Reading a CheW-like surface, one swap at a time

An aspartate stands out in this binding site, a negative charge set in a strand between a valine and an isoleucine. The target is a CheW-like domain-containing protein from Viridilinea, and the binder is an 89-residue helical minibinder. Every structure and outcome here is a computer prediction, and nothing has been measured at the bench.

The target sequence: MMIEAKPTPSSTDAPLVVTFKVGRQIYALPLSAVLQVVRLPALTVVPGAPPGMCGMLNLRSTFIPVLDARIILGETSAISIESQVIILNASGDGQAEGGLLVDAVDIVRHYPSGSFAAVNGGDALVVGLLRDGAETAVVLDPAVLVMRAQRTA

The starting binder: MNFDFFLKGLDENQIENTFDLLSQLFENLLESDSEGEEEKFETLKEIFEYIVEGLEKRSDSEEIKKIIKKYRDLVDSYVKKFDEKVKNQ

Predicted complex (target, then binder):
Amino acid sequence: MMIEAKPTPSSTDAPLVVTFKVGRQIYALPLSAVLQVVRLPALTVVPGAPPGMCGMLNLRSTFIPVLDARIILGETSAISIESQVIILNASGDGQAEGGLLVDAVDIVRHYPSGSFAAVNGGDALVVGLLRDGAETAVVLDPAVLVMRAQRTA
Amino acid sequence: MNFDFFLKGLDENQIENTFDLLSQLFENLLESDSEGEEEKFETLKEIFEYIVEGLEKRSDSEEIKKIIKKYRDLVDSYVKKFDEKVKNQ
């Protein structure tokens, strides 16, 4: 029985991503993994939650765990009124599976064809890098994010 | 499972979710005064058209045509609102 491999993006395609900032670094998620973006709402505190978990978000009667991207990625920044939560849908079924608190969501965009440099590893959160001139975005694996969010709950 | 990591958002089964996200981002630009908002707005329009072109090449479905028309009308309304916003600044 063949083990299903994680899909690898083609170097000839123009990657479609949602970009966002955490600290001074630009990050990206594939467009399909982002269900919506909400301003930072009141989160329900989870007693004894491990580092990296902000709490639970009630999204239309569905409670989802929210990760703090600053802690998960080791970035330094302060929560502000501009902070946002990216609602993740890694499975593609349209259901909210977890959230990622970030400093600012930027835009949906292409990066130039061939700009993606994959990073191969076991359970690594970082899939690779996207470059456009001097700008570099760190591409995250949405399935890893959802798995981490759900484990902390 | 043979999903394209970066192009999954062009999947016919997921396209309304993708268009809803784009609509949210258009609305955010209309409601805020951010640096480079004209360039960002133009980028969202280009992404919308790119996705529409991809769908039209892959599908003759009447359901897909209805979805495209719905969101094209919505984007046209965002363009009108953005033009008014810029004109009044």

At the start, the binder's first helix lies along target L31, V34, L35, V37 and V108. Its second helix covers target L16 and the stretch from that aspartate, D106, to H110. Each step makes a few swaps in the incumbent, the best binder so far, and is judged against it. Swaps are always in the binder, and target residues are identified as such.

Are L10→Q, L25→N and Y50→D together a gain, a loss or neutral for predicted binding? A large loss. L10, in the opening loop, has no steady partner, but L25 in the first helix rests on target V108, and Y50 in the second lies against target L16 and H110. The variant has no reliable pose. Stripping away nonpolar surface is a plausible cause, though no single swap can be blamed.

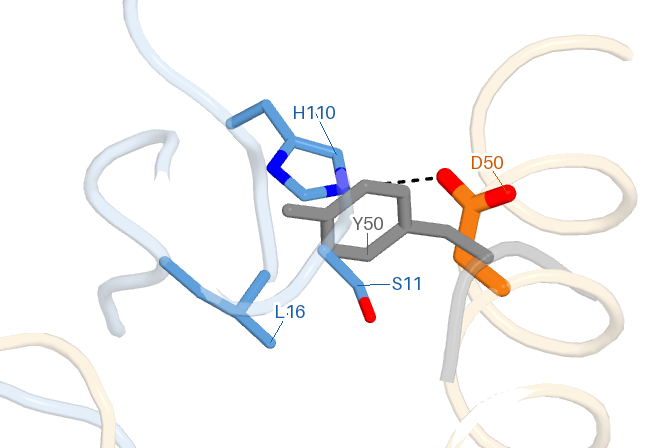
Y50→D near target S11, L16 and H110, with the old side chain in gray, the new one in orange and target residues in blue. Dashes in these pictures mark polar contacts in a single prediction; only those that persist from model to model count as bonds in the text.

Do L7→A, L22→R and Y50→K leave predicted affinity intact? No, it drops sharply, and the model cannot place the binder with confidence. Loop residue L7 has no lasting contact to lose. L22, in the first helix, touches target V108, and a charged arginine may suit that greasy neighbor poorly. The ring at 50 goes too, so the causes are entangled.

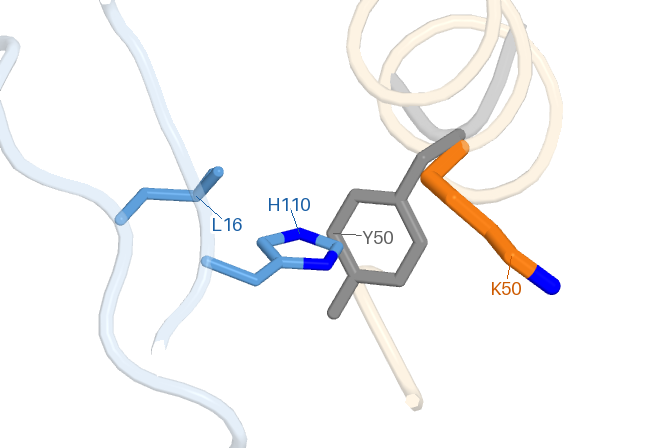
Y50→K near target L16 and H110, with the variant laid onto the earlier design's pose.

Is the variant with Q24→T, L44→A and Y50→H a predicted improvement or a regression? A severe regression, again without a trustworthy pose. Q24, in the first helix, lies against target V37 and hydrogen-bonds to its backbone, while L44, in the second, leans on target I107. Threonine and alanine may be too short for those jobs. The incumbent remains the starting binder.

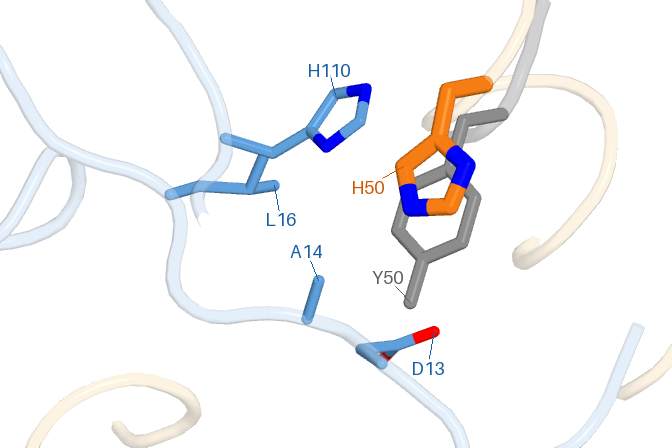
Y50→H beside target D13, A14, L16 and H110.

How do N2→E, T18→A and L44→Q change predicted affinity? They raise it greatly, and this variant becomes the incumbent. Q44 keeps the leucine's contact with target I107 and adds a hydrogen bond to the backbone of target V108. An amide is well suited to pairing with exposed strand backbone, so this is an appealing explanation, but the swap is not tested alone. Position 2 stays free of the target, and A18, in the first helix, only grazes the target L31 that threonine rested on. The binder also shifts, giving up Q14's bond to the backbone of target G92 and L25's contact with target V108.

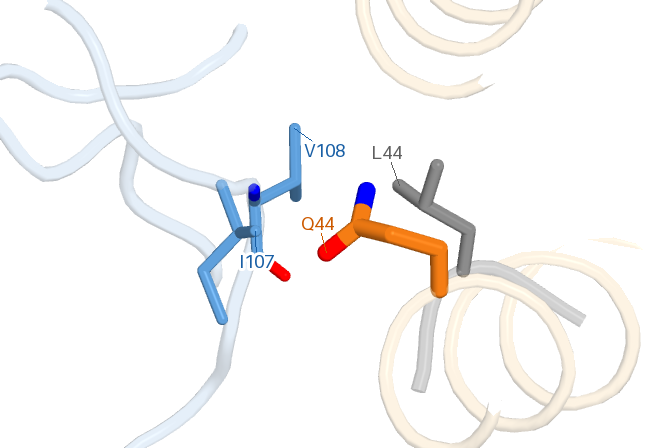
L44→Q beside target I107 and V108.

Do K8→H, K40→E and T43→Q amount to a predicted gain, a loss or neither? A loss. K40, in the second helix, forms a salt bridge with target D106 and lies against target I107. Glutamate keeps neither contact, presumably because it faces a like charge. Nearby Q43 and loop residue H8 merely brush the target. The shifted pose gives binder F3 and F5 new contacts, which evidently do not compensate.

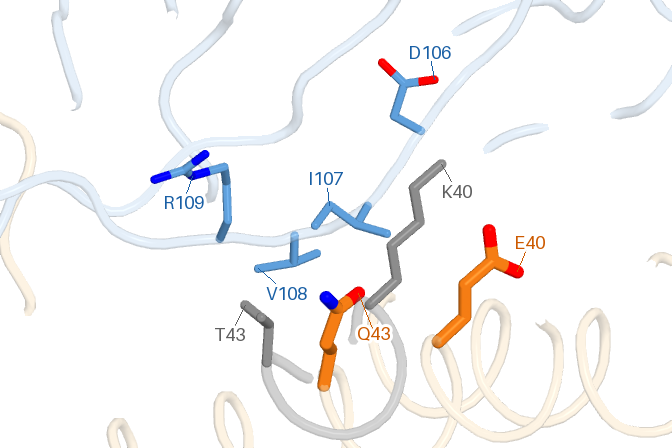
K40→E and T43→Q facing target D106, I107, V108 and R109.

Is predicted affinity intact after F6→Y, N17→A and S34→K? Yes, it is about the same, and the incumbent stays. Loop positions 6 and 34 have no steady partner before or after. In the first helix, N17 rests on target L35, which alanine only skims. Binder F5 finds target F116 as the pose moves, with no net benefit.

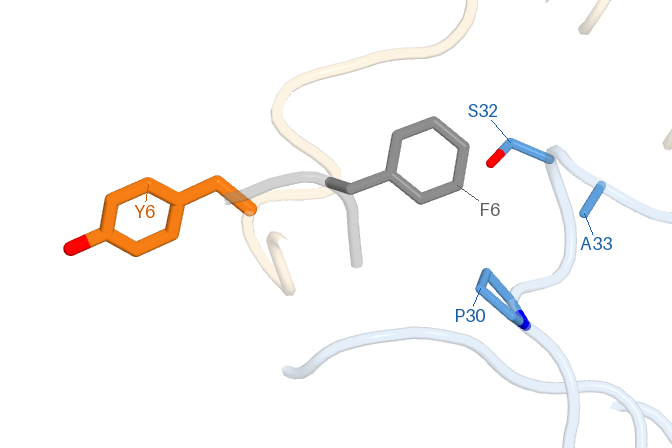
F6→Y near target P30, S32 and A33.

Do L21→Y, K40→M and T43→I improve on the incumbent's predicted binding or fall behind it? They fall far behind, and no dependable pose emerges. L21, in the first helix, sits against target V34 and V37, where a tyrosine ring may be too bulky. Methionine at 40 cannot form the salt bridge with target D106, and T43 has little contact to lose. Crowding, the missing charge or both could be responsible.

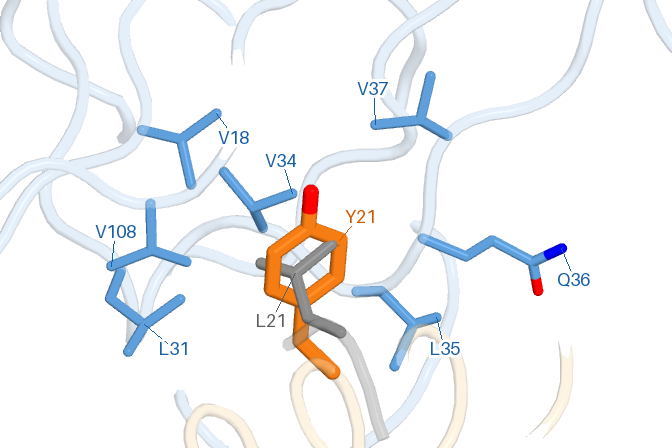
L21→Y among target V18, L31, V34, L35, Q36, V37 and V108.

What do N13→A and R72→K do to predicted affinity? They probably leave it unchanged, so neither is kept. Position 13 in the first helix and position 72 in the third have no steady contact with either side chain. Binder M1 and F3 pick up target V127 and P15, to no evident effect.

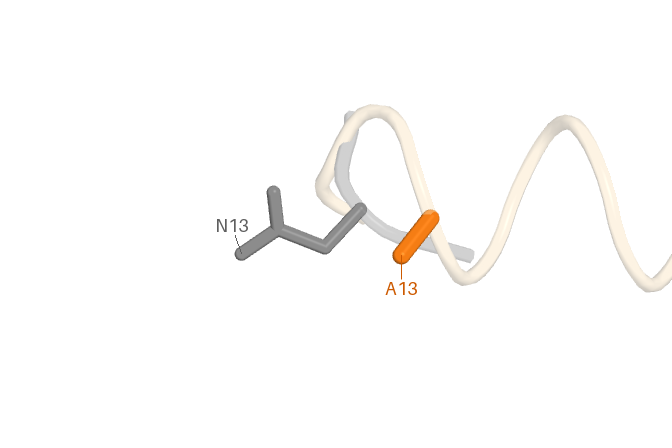
N13→A, with the old binder laid onto the new pose and no target residue close enough to be drawn.

Are L10→Q, N28→E and Y50→E a predicted gain, a loss or neutral? Neutral, and the incumbent holds. In the first helix, N28 only brushes target R39 and Q84, whereas E28 makes a salt bridge with that arginine. E50 leaves target L16 but stays against target H110 and hydrogen-bonds to it. Meanwhile Q10 loses the hold on target L31 and S32 that leucine has in the incumbent. These changes may cancel, and they show that position 50 can do without a ring.

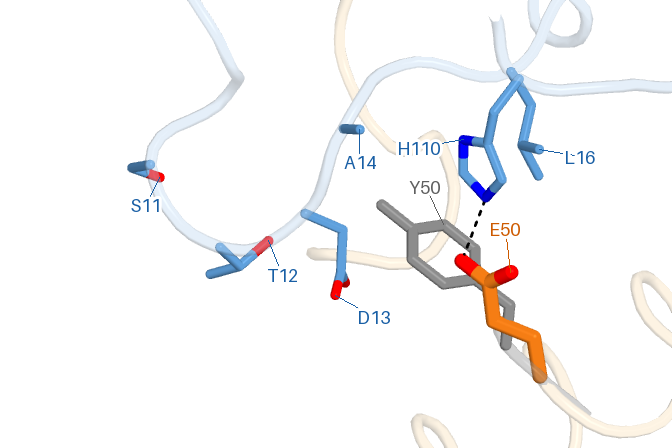
Y50→E near target S11, T12, D13, A14, L16 and H110.

Does predicted affinity survive N17→A and T43→M? Yes, it is essentially unchanged, and the swaps are set aside. A17 again loosens the contact with target L35. The longer methionine settles on target R109, which threonine only grazes, and binder F5 and F6 find new partners as the pose shifts. Extra contacts need not make a better design.

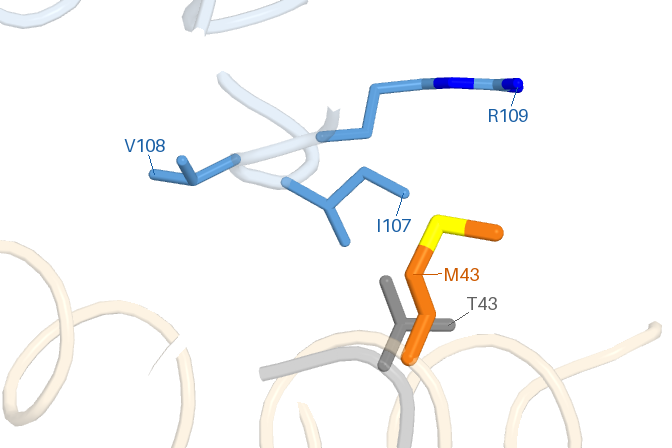
T43→M beside target I107, V108 and R109.

Is the variant with F3→I and L21→V an improvement or a regression in predicted binding? An improvement, and it becomes the incumbent. Loop position 3 has no steady contact either way. Where L21 touches target V34 and V37, V21 touches target L31 and V34 in a shifted pose. A compact nonpolar side chain may let the helix seat better, which would also fit the result with tyrosine, although I3 could share the credit.

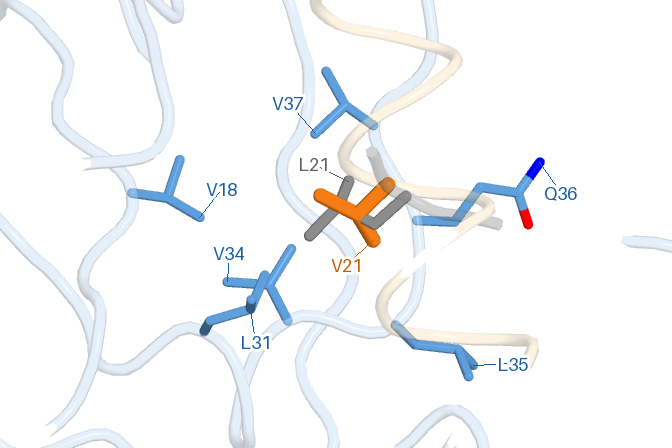
L21→V among target V18, L31, V34, L35, Q36 and V37.

How do F5→D and F6→E affect predicted affinity? Probably very little, and neither is carried forward. Neither loop phenylalanine has a steady partner in this incumbent. D5 stays free, while E6 lies on target P15 and L16 and hydrogen-bonds to the latter's backbone. That two rings can become acids at no apparent cost suggests this loop is not a main anchor.

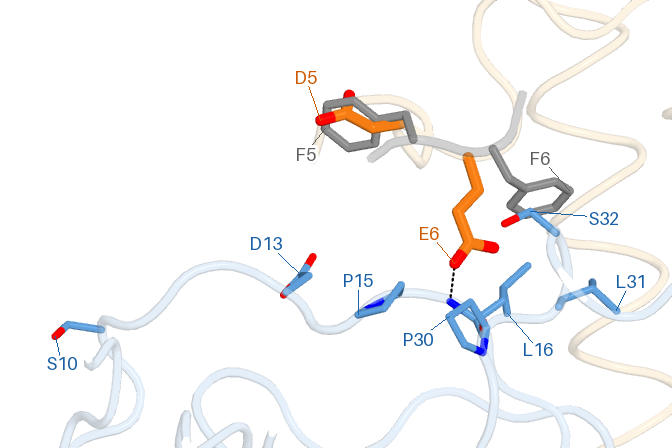
F5→D and F6→E near target S10, D13, P15, L16, P30, L31 and S32.

Do L10→M, G54→A and R58→H count as a predicted gain, a loss or neutral? Neutral, so the incumbent stands. M10 trades a faint touch on target I3 for contact with target S32. At the far end of the second helix, position 54 stays clear and H58 drops arginine's glancing contact with target E4. Elsewhere, binder F6 gains target A14 and Y50 loses target L16, in what looks like an even exchange.

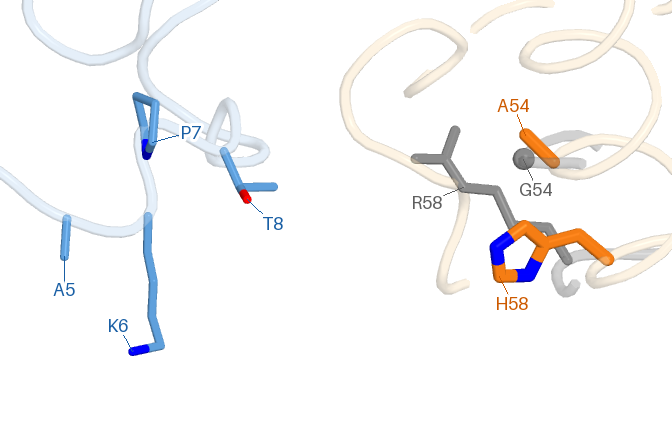
G54→A and R58→H near target A5, K6, P7 and T8.

Do Q44→E and E63→Y leave predicted affinity intact? No, it drops. E44 still touches target I107 and bonds to the backbone of target V108, and position 63, in the third helix, touches nothing steadily, so the local contacts do not explain the result. Placing a charge against nonpolar side chains may be costly. The shifted pose also loses a hydrogen bond between binder N17 and the backbone of target V34.

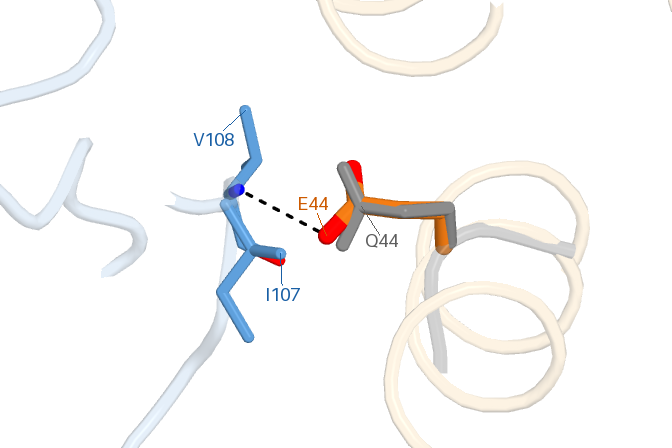
Q44→E beside target I107 and V108.

Are M1→I, Q24→L and I47→Q a predicted improvement or a regression? A large regression. I47, in the second helix, rests on target L16, V108 and R109. Glutamine adds hydrogen bonds to target H110 but loses target L16. L24 touches target V37 yet cannot make glutamine's bond to its backbone, and position 1 stays free. Binder N17 also loses its backbone partner, and K40 packs less closely with target D106. The new polar bonds seem poor payment for all this.

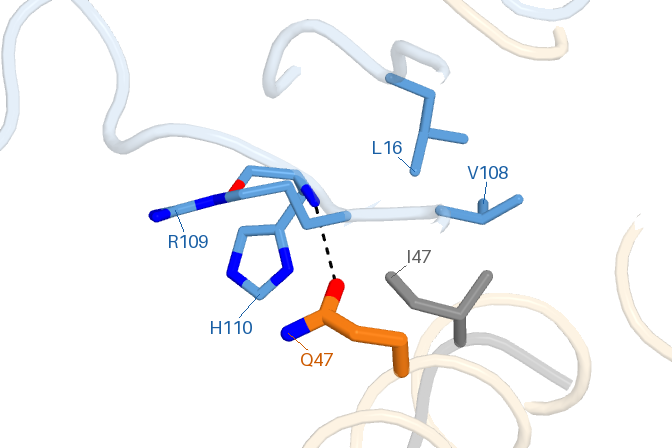
I47→Q among target L16, V108, R109 and H110.

How do N17→A, Y50→E and E62→K change predicted affinity? They raise it, making this variant the incumbent. A17 keeps contact with target L35 while giving up the bond to the backbone of target V34. E50 leaves tyrosine's partners, target D13 and L16, and both touches and hydrogen-bonds to target H110. K62, in the third helix, has no partner. As the pose shifts, binder I3 reaches target L16, V21 reaches target Q36, and Q24 loses its backbone bond. A17 and E50 each appeared in neutral steps before, so the gain may depend on the combination or on the V21 background.

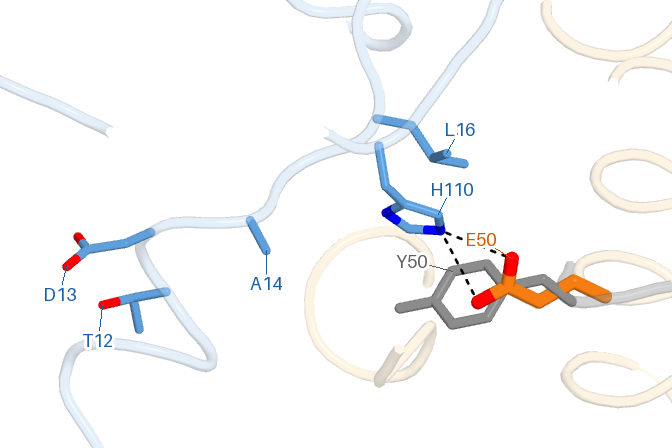
Y50→E near target T12, D13, A14, L16 and H110.

Are N28→H and K40→I a gain, a loss or neutral for predicted binding? A large loss. H28 drops asparagine's hydrogen bond to target Q84. I40 still touches target I107 but cannot pair with target D106. Binder V21 and I47 lose contacts too, while gains at Q14, Q24 and L25 fail to compensate. Every replacement of K40 comes with a decline, which suggests its charge matters, though it is never swapped alone.

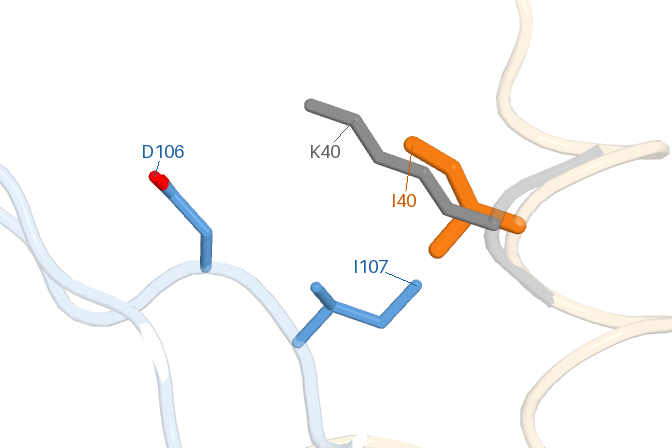
K40→I beside target D106 and I107.

The best design overall carries N2→E, F3→I, N17→A, T18→A, V21 in place of L21, L44→Q, Y50→E and E62→K. It is predicted to bind far better than the starting binder, with a confidently modelled interface.

Its sequence: MEIDFFLKGLDENQIEAAFDVLSQLFENLLESDSEGEEEKFETQKEIFEEIVEGLEKRSDSKEIKKIIKKYRDLVDSYVKKFDEKVKNQ

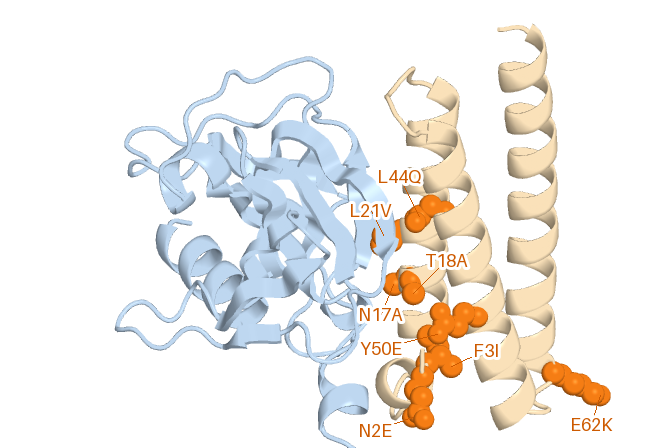
The final complex, with the target in pale blue, the binder in pale orange and side chains that differ from the start as orange spheres.

Along the target strand from D106 to H110, the predictions favor a lysine at binder position 40 to pair with D106, and a neutral glutamine at 44 to cover I107 and bond to the backbone of V108. They favor nonpolar isoleucines at 47 and 51 against target L16, while a glutamate at 50 can engage target H110.

On the first helix, they favor compact side chains, alanine at 17 and 18 and valine at 21, over target L31, V34 and L35. The best design also keeps leucines at 22 and 25 against target V108, V105 and I107, and Q24 against target V37. At the polar edge, binder N28 bonds to target Q84 and E31 pairs with target R39.

The predictions argue against removing the positive charge at 40, a bulky ring at 21, an acid or alanine at 44, replacing Q24, and polar side chains at 22, 25 or 47. Because the swaps always come in groups, each of these is an inference. Added contacts in the opening loop or at position 43 bring no dependable predicted benefit.